The surface this nanobody covers is a mostly helical patch on a DUF721 domain-containing protein from Saprospiraceae. Charged side chains lie there beside methionines and leucines, and a short glycine turn links two helices.

Target sequence: MQGDNNRPLKEWLQVFAQSPQLRAKLYQTRIEKMWVELMGPVISGYTQRIKLDGHVLLLFIESSSLKSELTIMKENIRTLVNERLGEDFVTEVRVL

Starting nanobody: QVQLQESGGGLVQAGGSLRLSCAASGRSIRFYVLGWYRQAPGKERELVATIYISGSAEYADSVRGRFTIARDNAKNTVYLQMNSLNPEDTAVYYCNANENPDGSDERYDYWGQGTQVTVSS

Here is the predicted structure of the unmutated complex.
């Protein structure tokens, strides 16, 4: 690390990285990218949208039977996602 | 890196059953998408079954309903239960672990050495 010539930008980026809203957006993108490895292409194909609203992971699923299956698996999904994120960021999973 | 070793192959009569095991070492299988592939003499290697990190599984049409893939993260082992075997199932069966650690387009595959399955008439 060389001197302090870009210190204001670095400090500003650290504030954004600590922002709960920015972290939620970054983590949402990572969850979207990992979803097919977690669940497979069939379940991913029925997943209309993934949204991380604060600490709540919202899964919008286009199949009534799949919604029931994923609702049973909510805690497993939460744990797997948090392991991949590297912190216990997601506190709740909702299947919609 | 994960290292994979298959076992449980052998000679079995048509209509019989066999259970293949793939023991992993070096890293936990919980981080990988796992699969079984097979290759008959003179043919291309083909996908037989895949099990995703959540435990959701998918199968080739030719084995659906007869084969079951399972993962046991605690034993660091993946299994292939093969029922109602027929001579067309004769092949070398390979265990595969696949990862995409950063969500990139690049994937890393790890393979076992294979185990021979022979189904006689």
């Amino acid at each position: 690390m060389q001197g302090d010539n870009n210190r204001p930008l670095k400090e500003w980026l650290q504030v954004f990285a600590q922002s709960p809203q920015l972290r939620a957006k970054l983590y949402q993108t990572r969850i979207e990218k990992m979803w097919v490895e977690l669940m497979g292409p069939v379940i991913s194909g029925y997943t209309q949208r993934i949204k991380l609203d604060g600490h709540v992971l919202l899964l919008f699923i286009e199949s009534s039977s799949l919604k029931s299956e994923l609702t049973i698996m909510k805690e497993n999904i939460r744990t797997l996602v948090n392991e991949r994120l590297g912190e216990d960021f997601v506190t709740e999973v909702r299947v919609l | 890196q994960v290292q994979l070793q298959e076992s449980g192959g052998g000679l079995v009569q048509a209509g019989g059953s066999l259970r293949l095991s793939c023991a992993a070492s070096g890293r936990s299988i919980r981080f990988y998408v796992l699969g079984w592939y097979r290759q008959a003499p003179g043919k291309e290697r083909e996908l037989v079954a895949t099990i995703y990190i959540s435990g959701s599984a998918e199968y080739a049409d030719s084995v659906r309903g007869r084969f079951t893939i399972a993962r046991d993260n605690a034993k660091n082992t993946v299994y292939l239960q093969m029922n109602s075997l027929n001579p067309e199932d004769t092949a070398v069966y390979y265990c595969n672990a696949n990862e995409n650690p950063d969500g990139s387009d690049e994937r890393y595959d790890y393979w076992g050495q294979g185990t021979q399955v022979t189904v006689s008439s």

All structures and binding changes here are computational predictions, not measurements. Numbering runs sequentially along each chain, and residues are the binder's unless marked as the target's. Each step makes its swaps in the working design, the best one so far.

Problem: Step 1 is Tyr52Val/Asn98Arg. In CDR2, Tyr52 lies against target Glu37, Met39, Gly40 and Pro41, while Asn98 in CDR3 has no lasting contact. What follows?

Solution: The pair is predicted to boost binding and is kept. Val52 retains only target Met39 and Gly40, Arg98 makes no steady contact, and Ser56 loses a hydrogen bond. However, Phe31 now meets target Arg84, and Arg107 bonds to target Lys33 and Glu37. The benefit may be indirect, and neither swap can claim it alone.

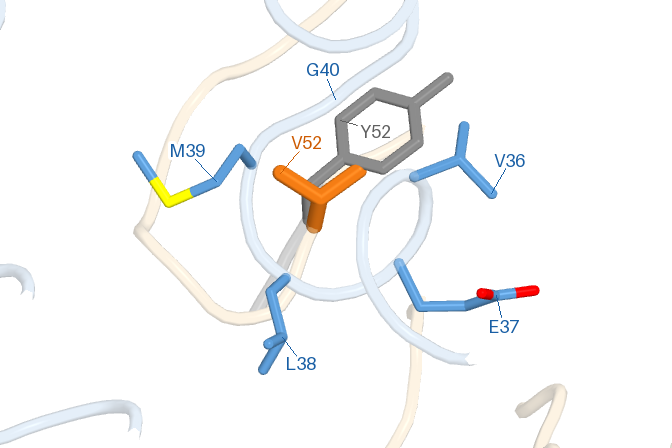
Tyr52Val near target Val36 to Gly40, with the old binder overlaid on the new pose, the old side chain gray, the new orange and target residues blue. These views use one predicted model apiece and draw its polar contacts as dashes; the text counts only contacts that most of the models share.

Problem: Step 2 tries Arg27Ile/Ser104Gln. Arg27 in CDR1 has no steady target partner, and Ser104 in CDR3 grazes target Lys33. How does the complex respond?

Solution: These swaps are predicted to destabilize it greatly and are dropped. The binder cannot be placed reliably, which the sparse original contacts do not explain.

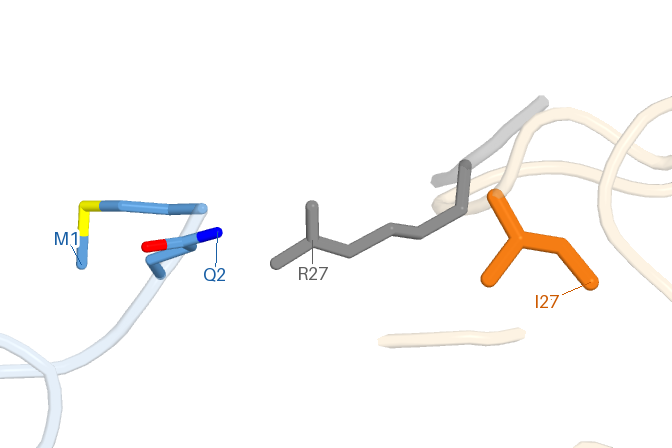
Arg27Ile overlaid on the earlier pose, near target Met1 and Gln2.

Problem: Step 3 makes Arg30Leu/Ile53Thr. Arg30 in CDR1 forms a salt bridge with target Glu83. Ile53 in CDR2 rests against target Glu37 and Leu38, bonding backbone to backbone with the former. What happens?

Solution: Binding is predicted to diminish sharply, so both are discarded. The new pose is uncertain, but losing a charge pair, a nonpolar contact or both is a plausible cause.

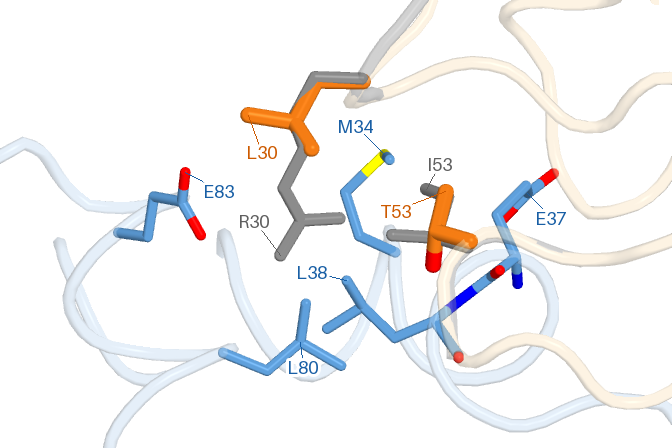
Arg30Leu/Ile53Thr on the earlier pose, with target Glu37, Leu38 and Glu83.

Problem: Asn100 in CDR3 hydrogen-bonds to the backbone of target Lys33. What does Asn100Ser do in step 4?

Solution: It is predicted to diminish binding, and asparagine stays. Ser100 bonds instead to target Glu37 and, through its backbone, target Arg84, while Asp102 meets target Arg30. These contacts apparently fail to replace the original bond in this setting.

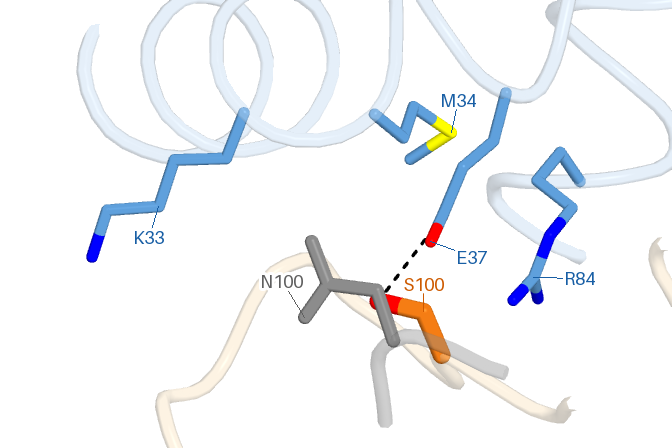
Asn100Ser among target Lys33, Met34, Glu37 and Arg84.

Problem: Arg107 in CDR3 lies along target Glu37, forms a salt bridge with it and hydrogen-bonds to the backbone of target Lys33. How does step 5, Arg107Asn, fare?

Solution: Strong destabilization is predicted, and the swap is rejected. No dependable pose emerges. Short, neutral asparagine probably cannot supply the reach and charge that let arginine engage both partners.

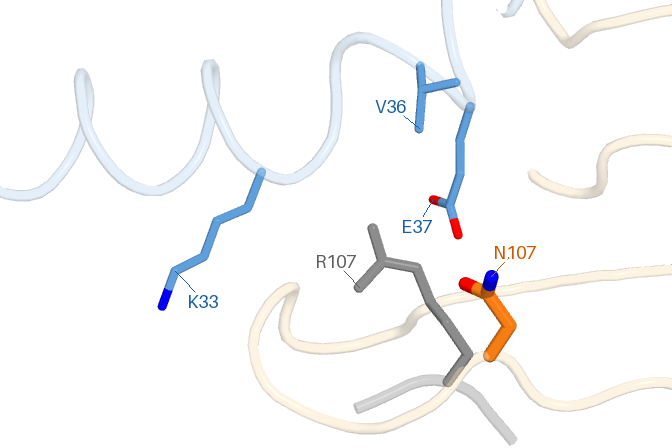
Arg107Asn beside target Lys33, Val36 and Glu37.

Problem: Step 6 brings Asp102Gln/Gly103Glu to CDR3. Asp102 brushes target Arg84, and Gly103 brushes target Lys33. What is the effect?

Solution: The pair is predicted to diminish binding severely and is set aside, with its placement unresolved. Glycine permits backbone bends that other residues resist, so the loop's shape may suffer, though either swap could contribute.

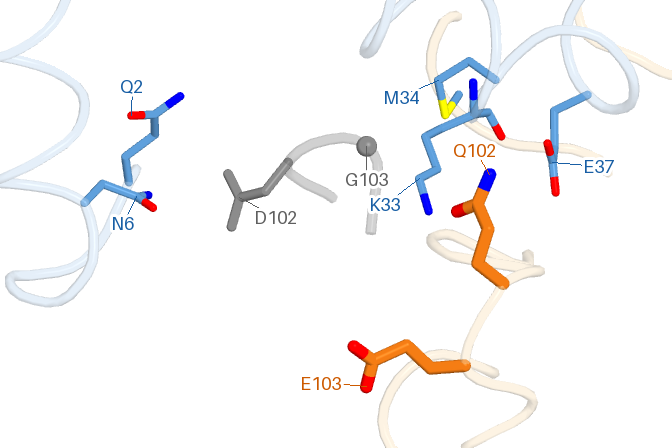
Asp102Gln/Gly103Glu on the earlier pose, near target Lys33, Met34 and Glu37.

Problem: Step 7 is Ser54Asn. In CDR2, Ser54 touches target Met39 and bonds to the backbone of target Leu38 through both backbone and side chain. What does an amide do here?

Solution: It is predicted to stabilize the complex and joins the working design. Asn54 keeps the bond between backbones, contacts both residues and hydrogen-bonds to the backbone of target Met39. Its extra length seems to allow closer packing while still satisfying a polar group.

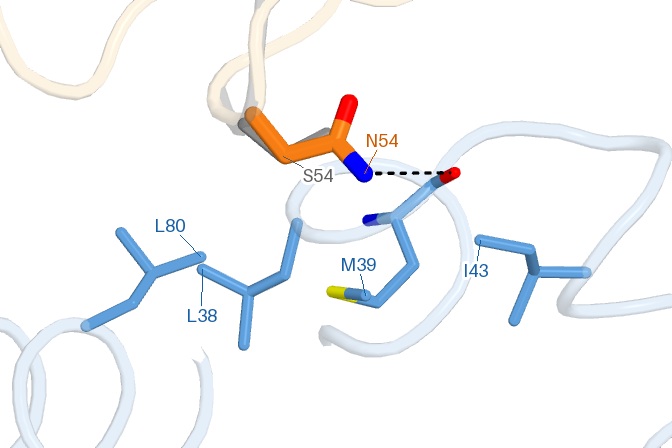
Ser54Asn with target Leu38, Met39, Ile43 and Leu80.

Problem: Step 8 applies Val52Tyr/Ala57Thr in CDR2. Val52 now touches only target Gly40, and Ala57 has no regular contact. Which way does binding move?

Solution: A boost is predicted, and both swaps carry forward. Tyr52 spreads across target Glu37, Gly40 and Pro41, while Thr57 finds no steady partner. The broad ring probably covers this turn better, hinting that Asn98Arg drove step 1, although neither step isolates a swap.

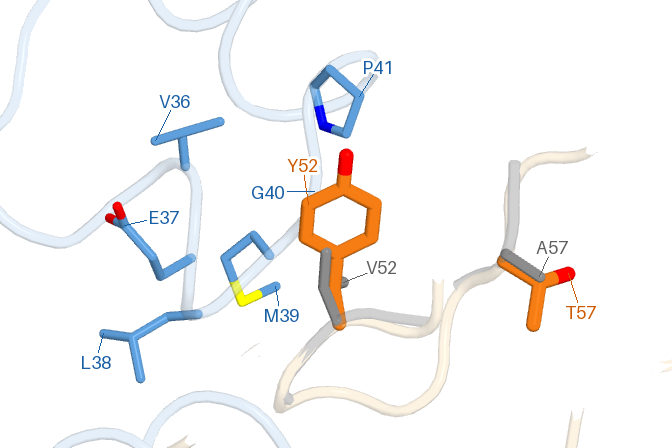
Val52Tyr/Ala57Thr beside target Val36 to Pro41.

Problem: Gly103 skims target Arg30, Lys33 and Arg84. What comes of Gly103Gln in step 9?

Solution: This swap is predicted to destabilize the complex greatly, so glycine remains. The binder has no trustworthy placement. Together with step 6, this suggests that the loop needs glycine's flexibility or small size.

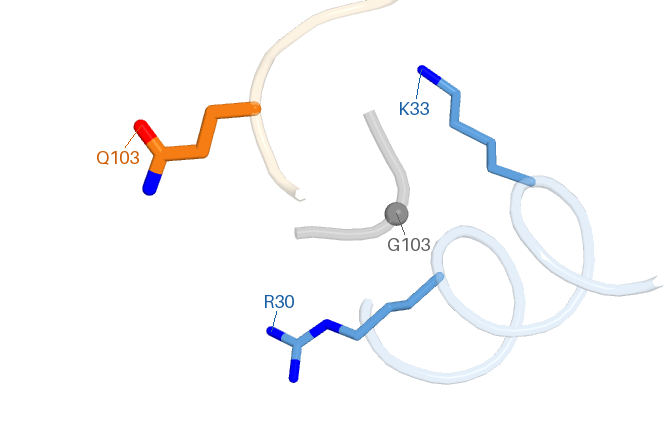
Gly103Gln on the earlier pose, near target Arg30 and Lys33.

Problem: Step 10 tests Phe31Leu/Tyr52Phe. Phe31 in CDR1 leans on target Glu83 and Arg84, and Tyr52 covers target Glu37, Gly40 and Pro41. What results?

Solution: Predicted binding diminishes, and neither swap is kept. Both positions retain their partners, and Arg30 adds packing against target Glu83, so the contacts offer little explanation. The ring at 31 or the hydroxyl at 52 may matter.

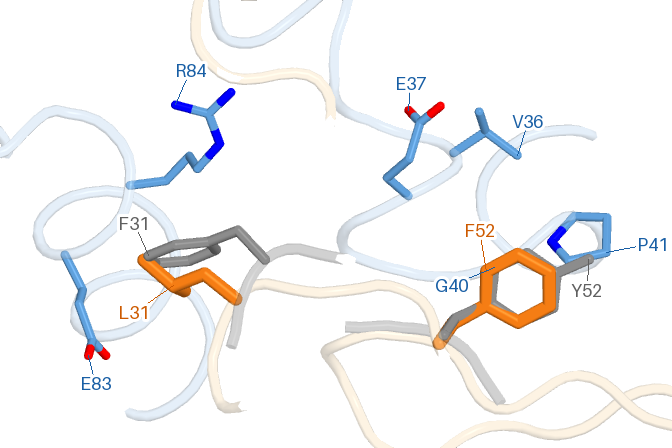
Phe31Leu/Tyr52Phe with target Glu37, Gly40, Pro41, Glu83 and Arg84.

Problem: Step 11 makes Phe31Val/Asp105Gln. Phe31 contacts target Glu83 and Arg84, while Asp105 in CDR3 forms a salt bridge with target Lys33. How is binding affected?

Solution: It is predicted to diminish steeply, and the pair is dropped. Val31 scarcely reaches target Arg84, Gln105 has no steady contact, and Arg107 loses its hydrogen bond and salt bridge. Removing bulk and charge together seems to loosen the wider interface.

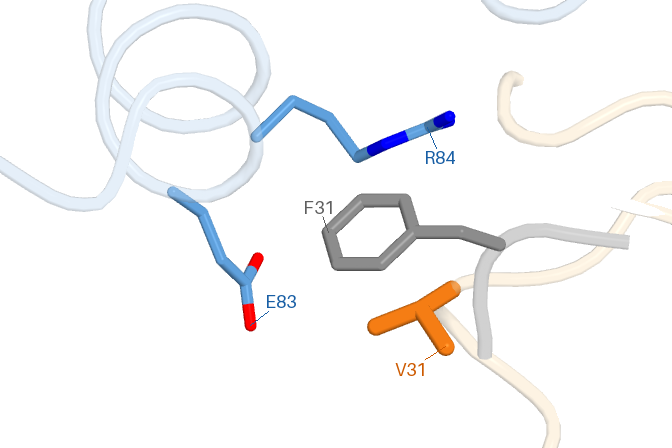
Phe31Val beside target Glu83 and Arg84.

Problem: Binder Arg30 pairs with target Glu83. What happens with Arg30Gly in step 12?

Solution: The complex is predicted to be far less stable, so arginine stays. The pose is unreliable. Loss of the salt bridge would fit both this result and step 3, though glycine may also slacken CDR1.

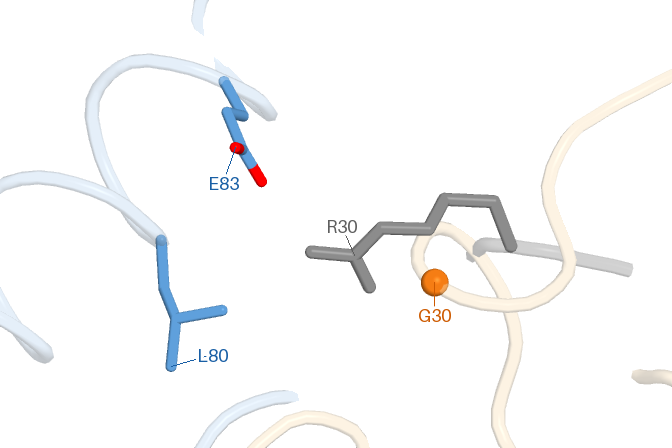
Arg30Gly near target Leu80 and Glu83.

Problem: Step 13 is Glu58Gly/Pro101Ala. Glu58 in CDR2 rests on target Pro41, and Pro101 in CDR3 grazes target Arg84. What is the outcome?

Solution: The swaps are predicted to boost binding and enter the working design. Neither new residue holds a target contact, but Asp102 gains a salt bridge with target Arg30. Asn100 settles against target Met34 and gives up a backbone hydrogen bond to target Arg84. Removing proline's constraint may let CDR3 sit better, though the two effects are not separated.

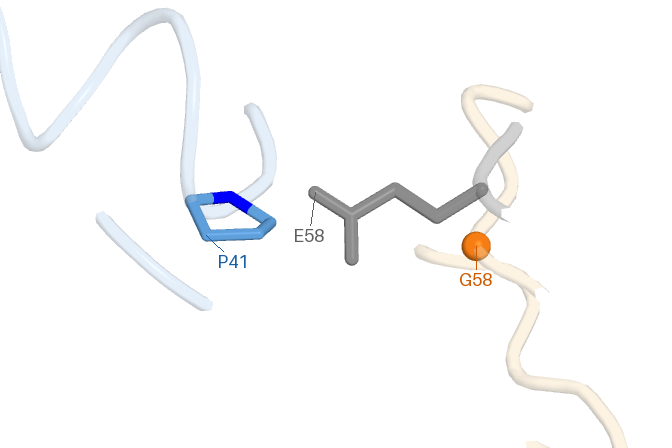
Glu58Gly beside target Pro41.

Problem: Step 14 tries Gly58Glu/Glu99Asp. Neither Gly58 nor Glu99 in CDR3 touches the target consistently. How does the complex fare?

Solution: The pair is predicted to destabilize it and is discarded. Glu58 returns to target Pro41, Asp99 brushes target Arg84, and the Asn100 backbone bonds to that arginine again. Added contacts need not help, and these do not reveal the cause.

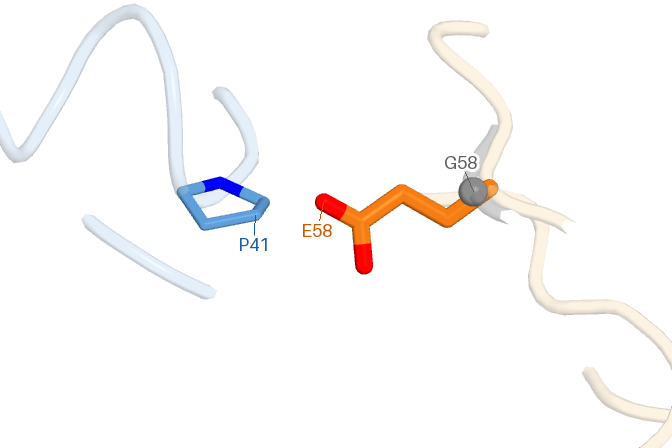
Gly58Glu beside target Pro41.

Problem: Step 15 introduces Tyr32Ile/Ala101Pro. Tyr32 in CDR1 and Ala101 both lack steady target contacts. What should we expect?

Solution: Diminished binding is predicted, leaving the working design unchanged. Ile32 gains no partner, Pro101 skims target Arg84, and the Asn100 backbone bond to that residue reappears. As in step 14, this bond may mark a less favorable loop arrangement.

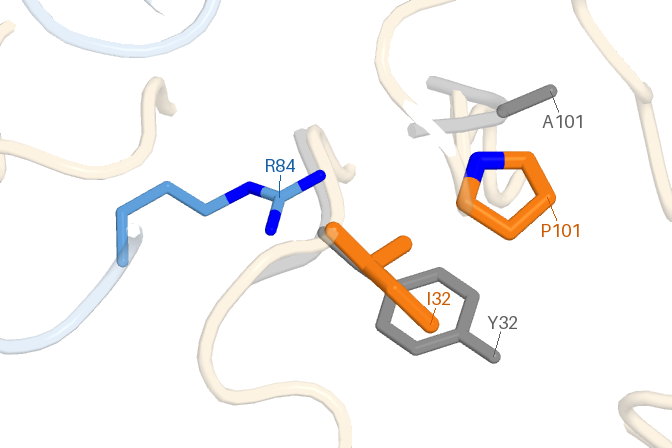
Tyr32Ile/Ala101Pro with target Arg84.

Problem: Step 16 is Ile53Lys/Asp105Ile. Ile53 contacts target Glu37 and Leu38, with a backbone bond to the former, and Asp105 lies against target Lys33 in a salt bridge. What follows?

Solution: The swaps are predicted to destabilize the complex severely and are rejected. With no reliable pose, the cause is uncertain. Lysine brings charge to a partly nonpolar contact, while isoleucine removes a charge pair, and either could be costly.

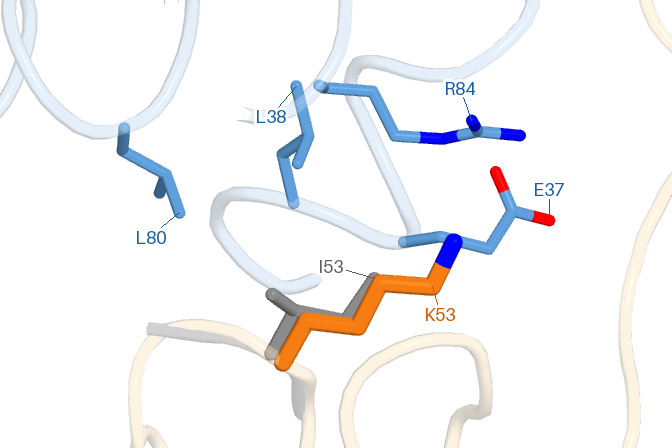
Ile53Lys on the earlier pose, among target Glu37, Leu38, Leu80 and Arg84.

Problem: Asn54 touches target Leu38 and Met39 and bonds to both their backbones. What does step 17, Asn54Val, bring?

Solution: It is predicted to diminish binding greatly, and asparagine is retained. Val54 keeps the bond between backbones and also reaches target Met73 and Leu80, but cannot hydrogen-bond to target Met39. Tyr52 gains contact with target Met39, while Asn100 leaves target Met34. The polar bond seems worth more than added nonpolar contact.

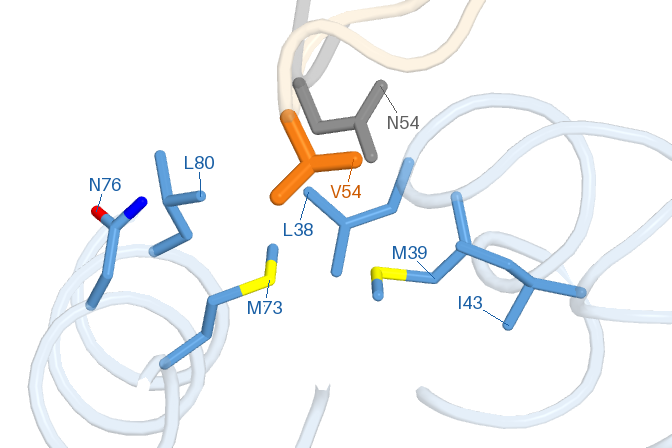
Asn54Val among target Leu38, Met39, Met73 and Leu80.

Problem: Step 18 combines Asn54Trp/Asn100Val. Asn54 bonds to target Leu38 and Met39, while Asn100 bonds to the backbone of target Lys33 and touches target Met34. How does this turn out?

Solution: A large destabilization is predicted, and both are dropped. Trp54 reaches target Met73, Asn76, Ile77 and Leu80, and Val100 meets target Met34 and Glu37, with a backbone bond to target Arg84. Both asparagine side-chain bonds vanish, as does the Asp105 salt bridge, probably outweighing the extra packing.

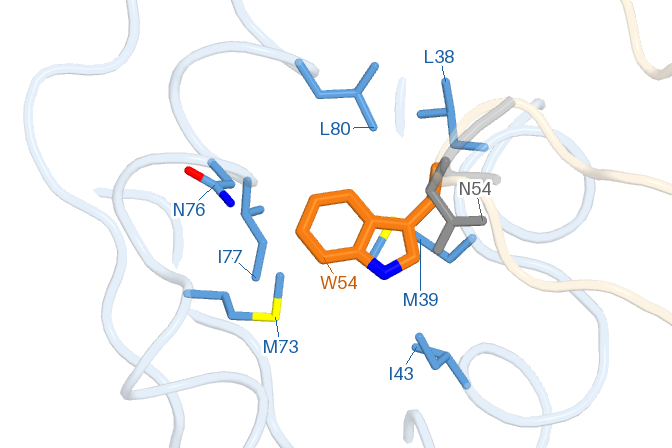
Asn54Trp among target Met39, Met73, Asn76, Ile77 and Leu80.

Problem: Step 19 makes Glu99Asp/Asn100Ser. Glu99 has no steady partner, and Asn100 engages target Lys33 and Met34. What is the effect?

Solution: Binding is predicted to stay about the same, and the working design stands. Asp99 makes no lasting contact. Ser100 loses the bond to target Lys33 but rests against target Met34 and Glu37. The contrast with step 4 suggests that serine's cost depends on the surrounding loop.

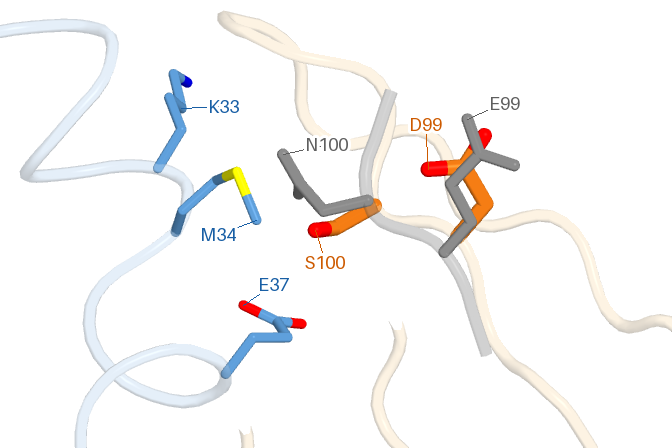
Glu99Asp/Asn100Ser near target Lys33, Met34 and Glu37.

The best design comes from step 13 and carries Ser54Asn/Ala57Thr/Glu58Gly/Asn98Arg/Pro101Ala. It is predicted to bind far better than the start, with a confidently modelled interface.

Final sequence: QVQLQESGGGLVQAGGSLRLSCAASGRSIRFYVLGWYRQAPGKERELVATIYINGSTGYADSVRGRFTIARDNAKNTVYLQMNSLNPEDTAVYYCNARENADGSDERYDYWGQGTQVTVSS

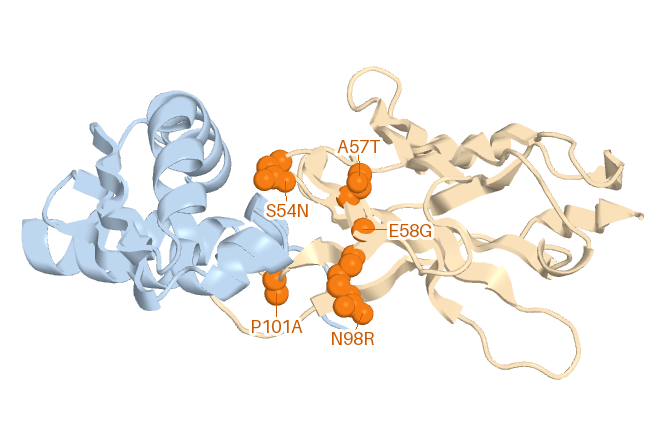
The whole final complex, with the target pale blue, the binder pale orange and side chains that differ from the start as orange spheres.

The predictions favor a binder that matches this target's charges: Arg30 with target Glu83, Arg107 with target Glu37, Asp105 with target Lys33 and Asp102 with target Arg30. Single swaps support the two binder arginines, whereas evidence for the aspartates comes from paired swaps.

In CDR2, they favor tyrosine at 52 over the target's glycine turn, nonpolar isoleucine at 53 against target Leu38, and asparagine at 54 to bond with the target backbone. Elsewhere, the preferred design has an aromatic ring at 31, asparagine at 100 and glycine at 103, with Arg98 and Ala101 possibly helping to shape CDR3. The predictions argue against removing the salt bridges, giving position 103 a large side chain, or trading the hydrogen bond at 54 for hydrophobic bulk.